# Fitting a nanobody along a target strand

At the centre of this site lies a leucine that offers a binder both a hydrophobic side chain and a backbone available for hydrogen bonding. It belongs to our target, a bacterial gamma-butyrobetaine hydroxylase-like N-terminal domain-containing protein.

Target sequence: MVLVKKKAKPEKIILSEDIYILWRDGHESHISYFDLRDACPCASCVDELSGEKTLDSNTIPKDIRPLKSEYVGNYALRVYWSDKHDTGIFHYKMLRDFEKST

Starting nanobody: EVQLLESGGGEVQPGGSLRLSCAASGFTFSDYLMSWYRQAPGKQREWVSIILPRGNGLYAESVKGRFTISRDNAKNTLYLQMSSLRAEDTAVYYCARVRENVFDVRFESGVDYWGQGTLVTVKP

This is the structural model for those sequences.
Amino acid sequence: MVLVKKKAKPEKIILSEDIYILWRDGHESHISYFDLRDACPCASCVDELSGEKTLDSNTIPKDIRPLKSEYVGNYALRVYWSDKHDTGIFHYKMLRDFEKST
Amino acid sequence: EVQLLESGGGEVQPGGSLRLSCAASGFTFSDYLMSWYRQAPGKQREWVSIILPRGNGLYAESVKGRFTISRDNAKNTLYLQMSSLRAEDTAVYYCARVRENVFDVRFESGVDYWGQGTLVTVKP
Repeated sequence: MVLVKKKAKPEKIILSEDIYILWRDGHESHISYFDLRDACPCASCVDELSGEKTLDSNTIPKDIRPLKSEYVGNYALRVYWSDKHDTGIFHYKMLRDFEKST
Repeated sequence: EVQLLESGGGEVQPGGSLRLSCAASGFTFSDYLMSWYRQAPGKQREWVSIILPRGNGLYAESVKGRFTISRDNAKNTLYLQMSSLRAEDTAVYYCARVRENVFDVRFESGVDYWGQGTLVTVKP
């Protein structure tokens, strides 16, 4: 019997000193703003053909924070950053697996 | 009518402890996230803590490790246990009900009802 992977569907997302996510299966995530900004998947931050990160982490302010966030359909969170970067769409699957990718 | 009534404020020496209470009425208390904010003289009201759906808390960095949020749904009461108090903790403390479908708790726009506040003074 193959283990069923946990469903990546948030029950609650709270922005405070970091991003807190309560997942419907009871798992909890804490993701720092810097780490999430540094991992932005958009075309300005990652080359779409090679998958290589092009964002220079040294250009990210240490006090980076969201100015605004919104849901994208039922599958992602869009974040508008204090460095004016607003093209980051973070799929829930990415957010759920975030600590494994770091 | 929604009401939030804070109590437990007062004067305390540095390093001391206080427990704030917030009696809630006029709504189904257990259905809502609840939070604490504070306002020092001459400053903007700032977020302190929110109680999570699982009963644990999130905290502003300035109070993490010193303050503990909790709730008793049977008594419709929110608590803030404050310890290791410092002069910079002097403020009016507000109980707040978090608006549904809000996820950024750093801003007052995420609150739909406020208490009247209770003053905490940490003597120099």

All structures and binding outcomes here are computed, not measured. Numbering runs sequentially along each chain, without an antibody scheme.

That leucine is target L15, whose backbone pairs with F103 and V105 in the nanobody's CDR3 loop. CDR2 rests against target I14, Y20 and L22. Each round alters the template, meaning the best design so far, and is compared with it. Substitutions are always in the binder.

## Round 1: D104→T/R106→G

This CDR3 pair is predicted to bind worse. In the template, D104 touches target L15, while R106 contacts target S16 and hydrogen-bonds to the backbone of P66. Glycine cannot reach that far, which may outweigh removing a positive charge near target R65. The variant has no reliable pose to check.

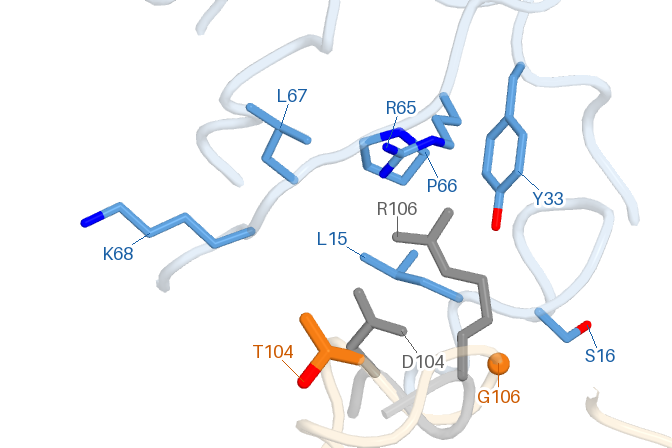
D104→T/R106→G near target L15, S16, R65 and P66, with old side chains gray, new ones orange and target residues blue. Dashes in these pictures mark polar contacts in a single prediction; the text goes by what most predictions agree on, which may be fewer bonds.

## Round 2: R54→N/N56→Y

Predicted affinity falls sharply with these CDR2 substitutions. Binder R54 only grazes target L22, G26 and E28, and binder N56 just reaches E28. Such light contacts do not explain the loss, and the variant's placement is uncertain.

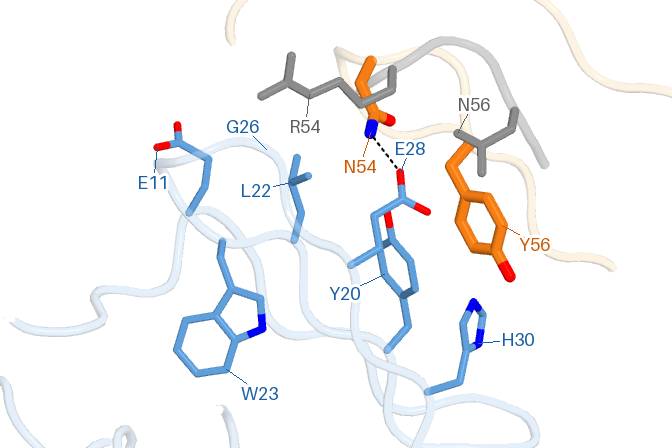
R54→N/N56→Y beside target Y20, L22, G26 and E28.

## Round 3: V105→P/R106→E

The result is a large predicted loss. Binder V105 normally lies against target I14 and S16 and pairs with the L15 backbone. Proline lacks an amide hydrogen and could disrupt that pairing, while glutamate cannot replace arginine as a donor to target P66. With no dependable pose, both explanations are inferences.

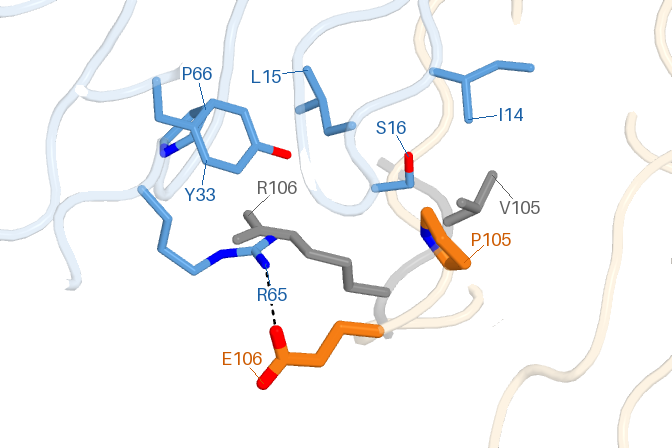
V105→P/R106→E with target I14, L15, S16, R65 and P66.

## Round 4: L58→H/F103→Y

Together, these substitutions are predicted to be deleterious. Binder L58 covers target I14 and Y20, and binder F103 nestles among target I13, S69, E70, Y71 and L77. Both replacements add polar atoms that these surfaces may accommodate poorly, though the new complex cannot be modelled with confidence.

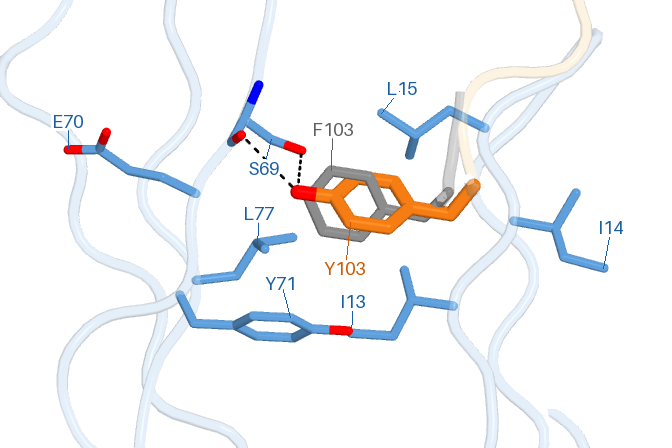
F103→Y among target I13, L15, Y71 and L77.

## Round 5: L52→I/L58→A

This variant is predicted to bind far worse. Both CDR2 leucines lean on target Y20 in the template. Alanine shortens one and isoleucine moves the branch point of the other, so size and shape may matter as well as hydrophobicity. No clear pose emerges.

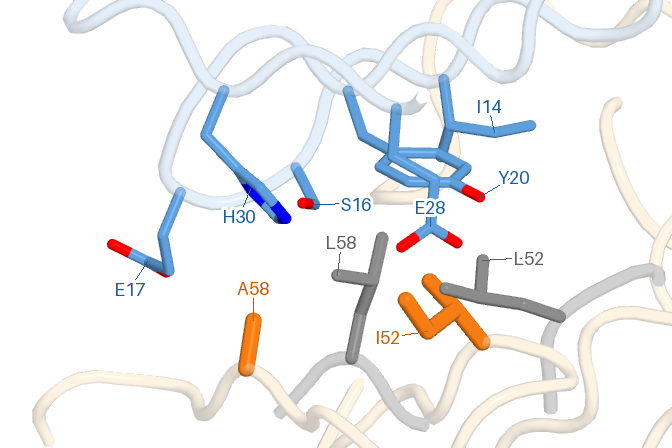
L52→I/L58→A near target I14 and Y20.

## Round 6: L52→E/F103→N

A steep predicted loss follows. Glutamate puts a charge where leucine meets target Y20, and asparagine removes the ring that sits between target I13, Y71 and L77. Lost hydrophobic packing is a plausible cause, although the variant's binding geometry is unresolved.

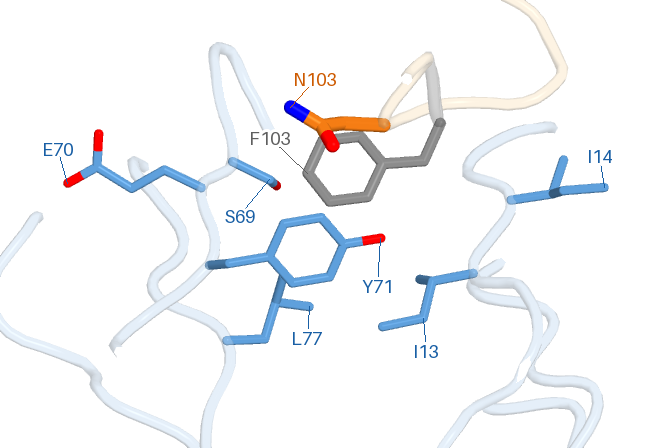
F103→N near target I13, Y71 and L77, with the variant laid onto the template's pose.

## Round 7: L52→M/R106→G

Predicted affinity falls. M52 keeps target Y20 and adds I14, but G106 only brushes target L15 and S16, giving up the P66 hydrogen bond. Binder L33, P53 and D104 also lose their respective contacts with target K12, L22 and L15, suggesting a generally looser fit.

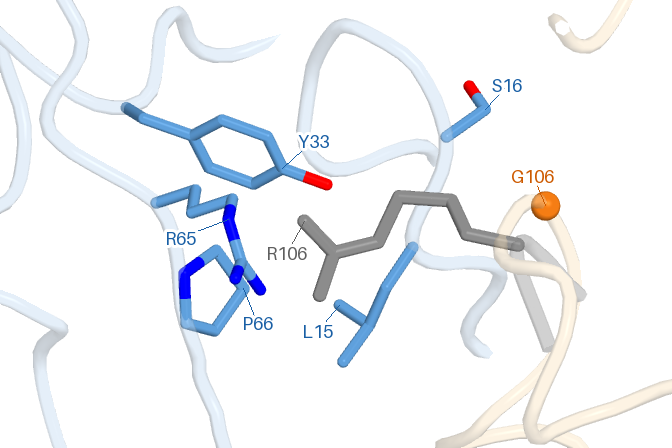
R106→G beside target L15, S16, R65 and P66.

## Round 8: R54→F/D104→W

These aromatic replacements are predicted to be strongly deleterious. Binder R54 sits at the fringe of the interface, and D104 lies against target L15. Tryptophan may be too bulky there, or arginine may contribute more than its contacts suggest. There is no trustworthy pose to help decide.

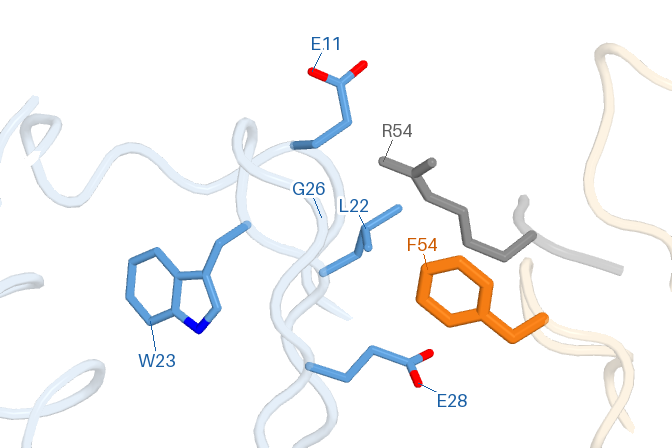
R54→F near target E11, L22, G26 and E28.

## Round 9: L58→Q/R106→Y

The nanobody is predicted to bind much worse with this pair. Glutamine brings a polar amide to target I14 and Y20, while a rigid tyrosine may miss arginine's bond to target P66. This reading rests on the template, since the variant cannot be placed reliably.

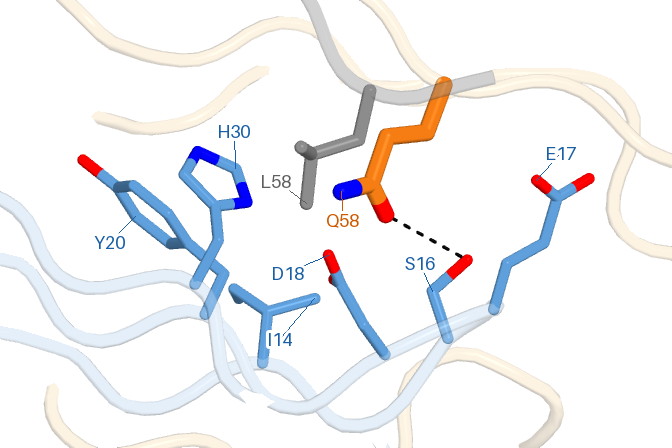
L58→Q beside target I14, S16 and Y20.

## Round 10: V98→I/R99→K

This conservative pair gives a predicted gain and becomes the template. Neither position makes lasting contact with the target, before or after. An effect on the shape of CDR3 is conceivable, but the contacts leave the gain unexplained.

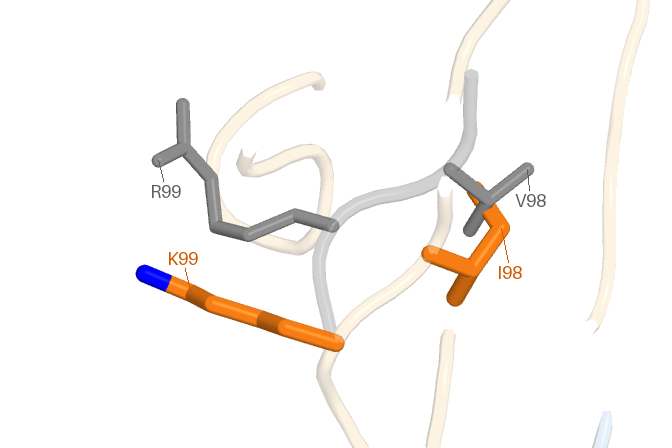
V98→I/R99→K, with no target residue close enough to draw.

## Round 11: V105→F/R106→I

Against the new template, predicted affinity drops steeply. V105 pairs with target L15 and touches S16, where a phenyl ring may crowd the strand. Isoleucine at 106 has no side-chain donor for target P66. The variant's pose remains uncertain.

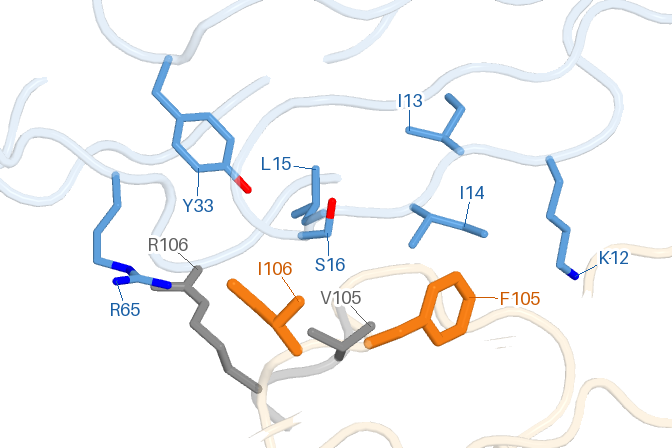
V105→F/R106→I along target I14, L15 and S16, near R65.

## Round 12: E100→Q/N101→Y

These CDR3 substitutions bring a large predicted loss. Y101 retains the backbone bond to target I13 but loses asparagine's hydrogen bond to K12. Position 100 goes from no steady contact to skimming that lysine. Farther away, binder L58 lets go of target I14 and Y20, so the damage may extend to CDR2.

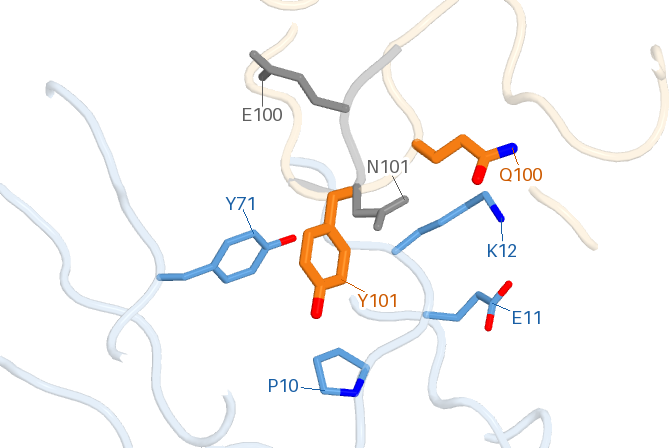
E100→Q/N101→Y near target P10, E11, K12 and Y71.

## Round 13: L52→F/Y59→R

This combination is predicted to bind worse. F52 spreads beyond target Y20 onto K12, I14 and L22, while position 59 loses a faint contact with target E17. The nanobody shifts: its R54 trades a bond to target G26 for a salt bridge with E11, and its E61 approaches the like-charged target E17. The wider packing may come at the expense of overall fit.

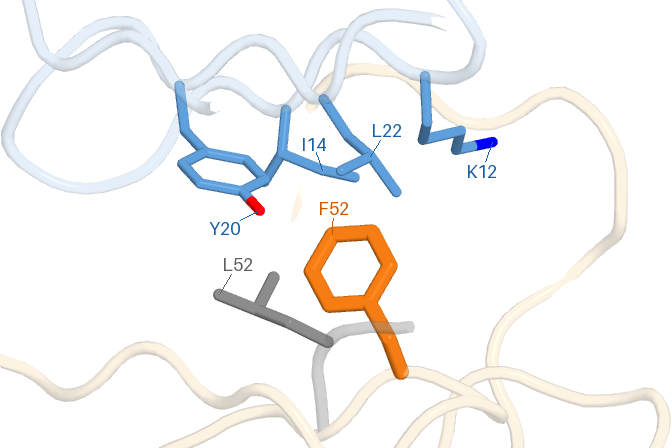
L52→F against target K12, I14, Y20 and L22.

## Round 14: V102→A/F107→M

Predicted affinity falls a long way. V102 rests on target I13 and Y71, whereas alanine scarcely reaches the strand, and M107 loses phenylalanine's light touch on target L67. Despite some new contacts, binder N101 and F103 lose their backbone bonds to target I13, suggesting that the original side chains help align CDR3.

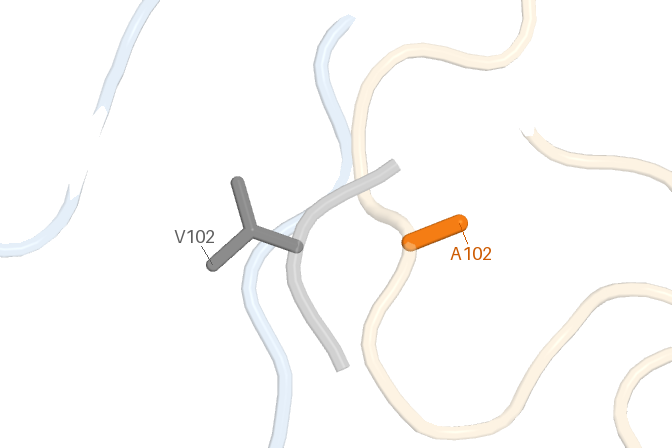
V102→A with the old binder laid onto the new pose and no target residue close enough to draw.

## Round 15: N56→T/D104→V

The pair is predicted to be beneficial and is carried forward. Position 56 moves from grazing target E28 to resting on Y20, and V104 extends from target L15 to P66 and K68. Compact branched side chains seem to suit these surfaces, though threonine at 104 is part of round 1's predicted loss, alongside R106→G. Binder L52 also gains packing and R54 bridges to target E11, while some other contacts lapse. Neither substitution can take sole credit.

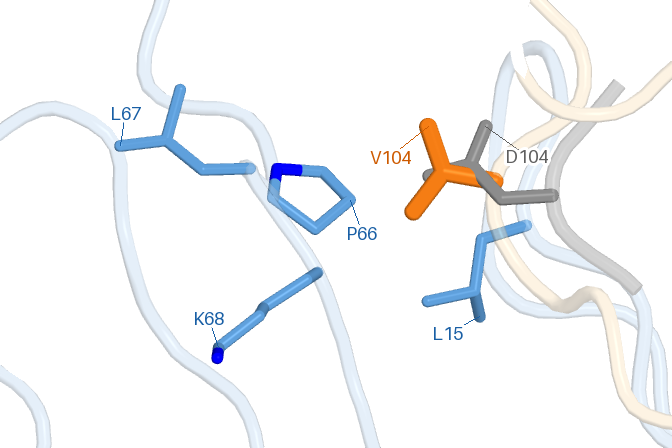
D104→V beside target L15, P66, L67 and K68.

## Round 16: L52→M/F107→M

The double methionine variant is predicted to bind far worse. M52 touches the same target residues as leucine, but M107 largely withdraws from target L67. Neighbouring R106 leaves target R65 and P66 for S16 and a salt bridge with E17. That points tentatively to CDR3, and shows that a new salt bridge need not mean a predicted gain.

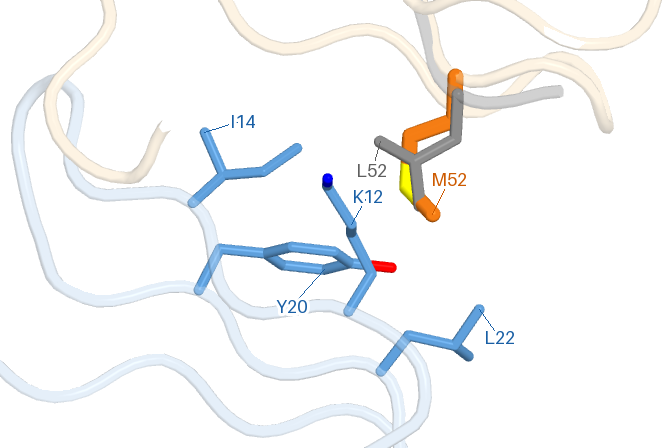
L52→M among target K12, I14, Y20 and L22.

## Round 17: L33→D/G110→A

Predicted affinity rises, and both substitutions join the template. In CDR1, position 33 exchanges packing against target I14 for a salt bridge with K12. Binder I50 and V105 now cover I14, although L52 releases it and target L22. Charge pairing is an appealing explanation, but A110, which like the glycine has no stable target contact, could contribute indirectly.

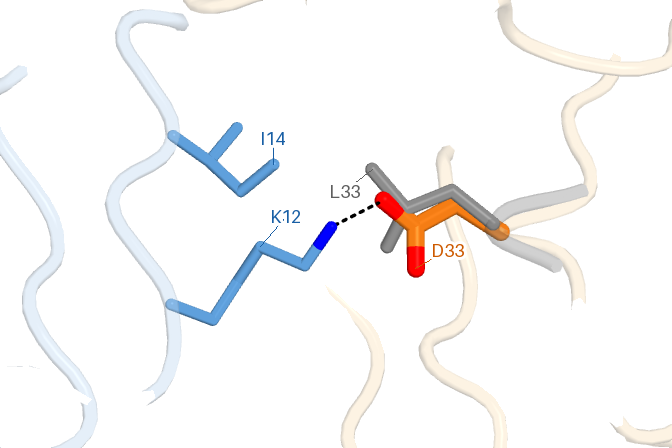
L33→D beside target K12 and I14.

## Round 18: D33→W/F107→I

This pair is predicted to be highly deleterious. Tryptophan replaces the salt bridge with packing against target K12 and I14, and position 107 leaves target L67 to pair with the L15 backbone. The pose shifts, taking binder F103 toward target P10 and E11 and separating binder T56 from target Y20. CDR3 appears to slide along the strand.

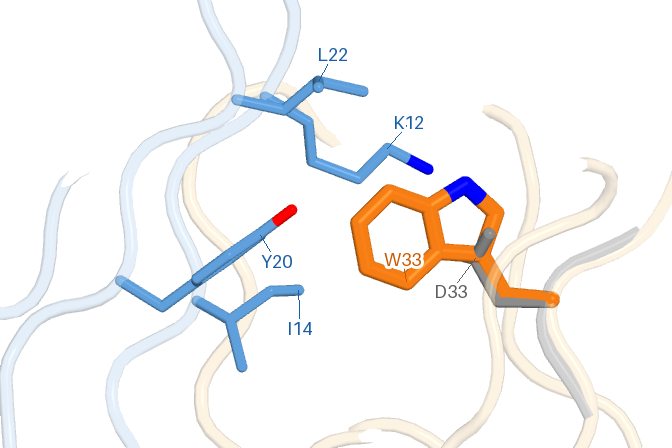
D33→W near target K12, I14, Y20 and L22, with the old binder laid onto the new pose.

## What this target wants

The best design comes from round 17. It carries L33→D/N56→T/V98→I/R99→K/D104→V/G110→A and is predicted to bind far better than the start, with a confidently modelled interface.

Final nanobody: EVQLLESGGGEVQPGGSLRLSCAASGFTFSDYDMSWYRQAPGKQREWVSIILPRGTGLYAESVKGRFTISRDNAKNTLYLQMSSLRAEDTAVYYCARIKENVFVVRFESAVDYWGQGTLVTVKP

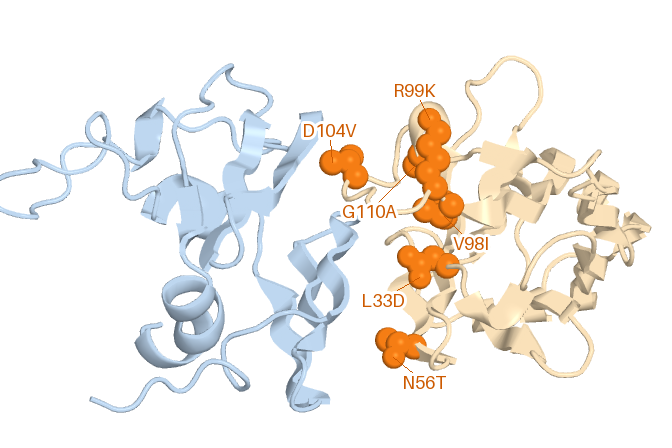
The final complex, with the target pale blue, the binder pale orange and side chains that differ from the start as orange spheres.

The predictions favor a CDR3 that pairs its backbone with target L15 through F103 and V105, setting a phenyl ring among target I13, Y71 and L77. Around that anchor, they favor a compact hydrophobic residue at 104, an arginine at 106 that reaches the backbone of target P66, and a phenylalanine at 107 against target L67.

Outside CDR3, the preferred binder offers an acidic residue at 33 to target K12, with a leucine at 52 alongside. Its I50, T56 and L58 cover the patch formed by target I14 and Y20.

The predictions disfavor polar replacements at binder 58 and 103, proline or a bulky ring at 105, trimming V102, and replacing L52, R54, R106 or F107. Because the substitutions come in pairs, each individual preference is an inference. Across the series, extra contacts tend to accompany a predicted loss when they come with a shifted pose or disturbed backbone pairing.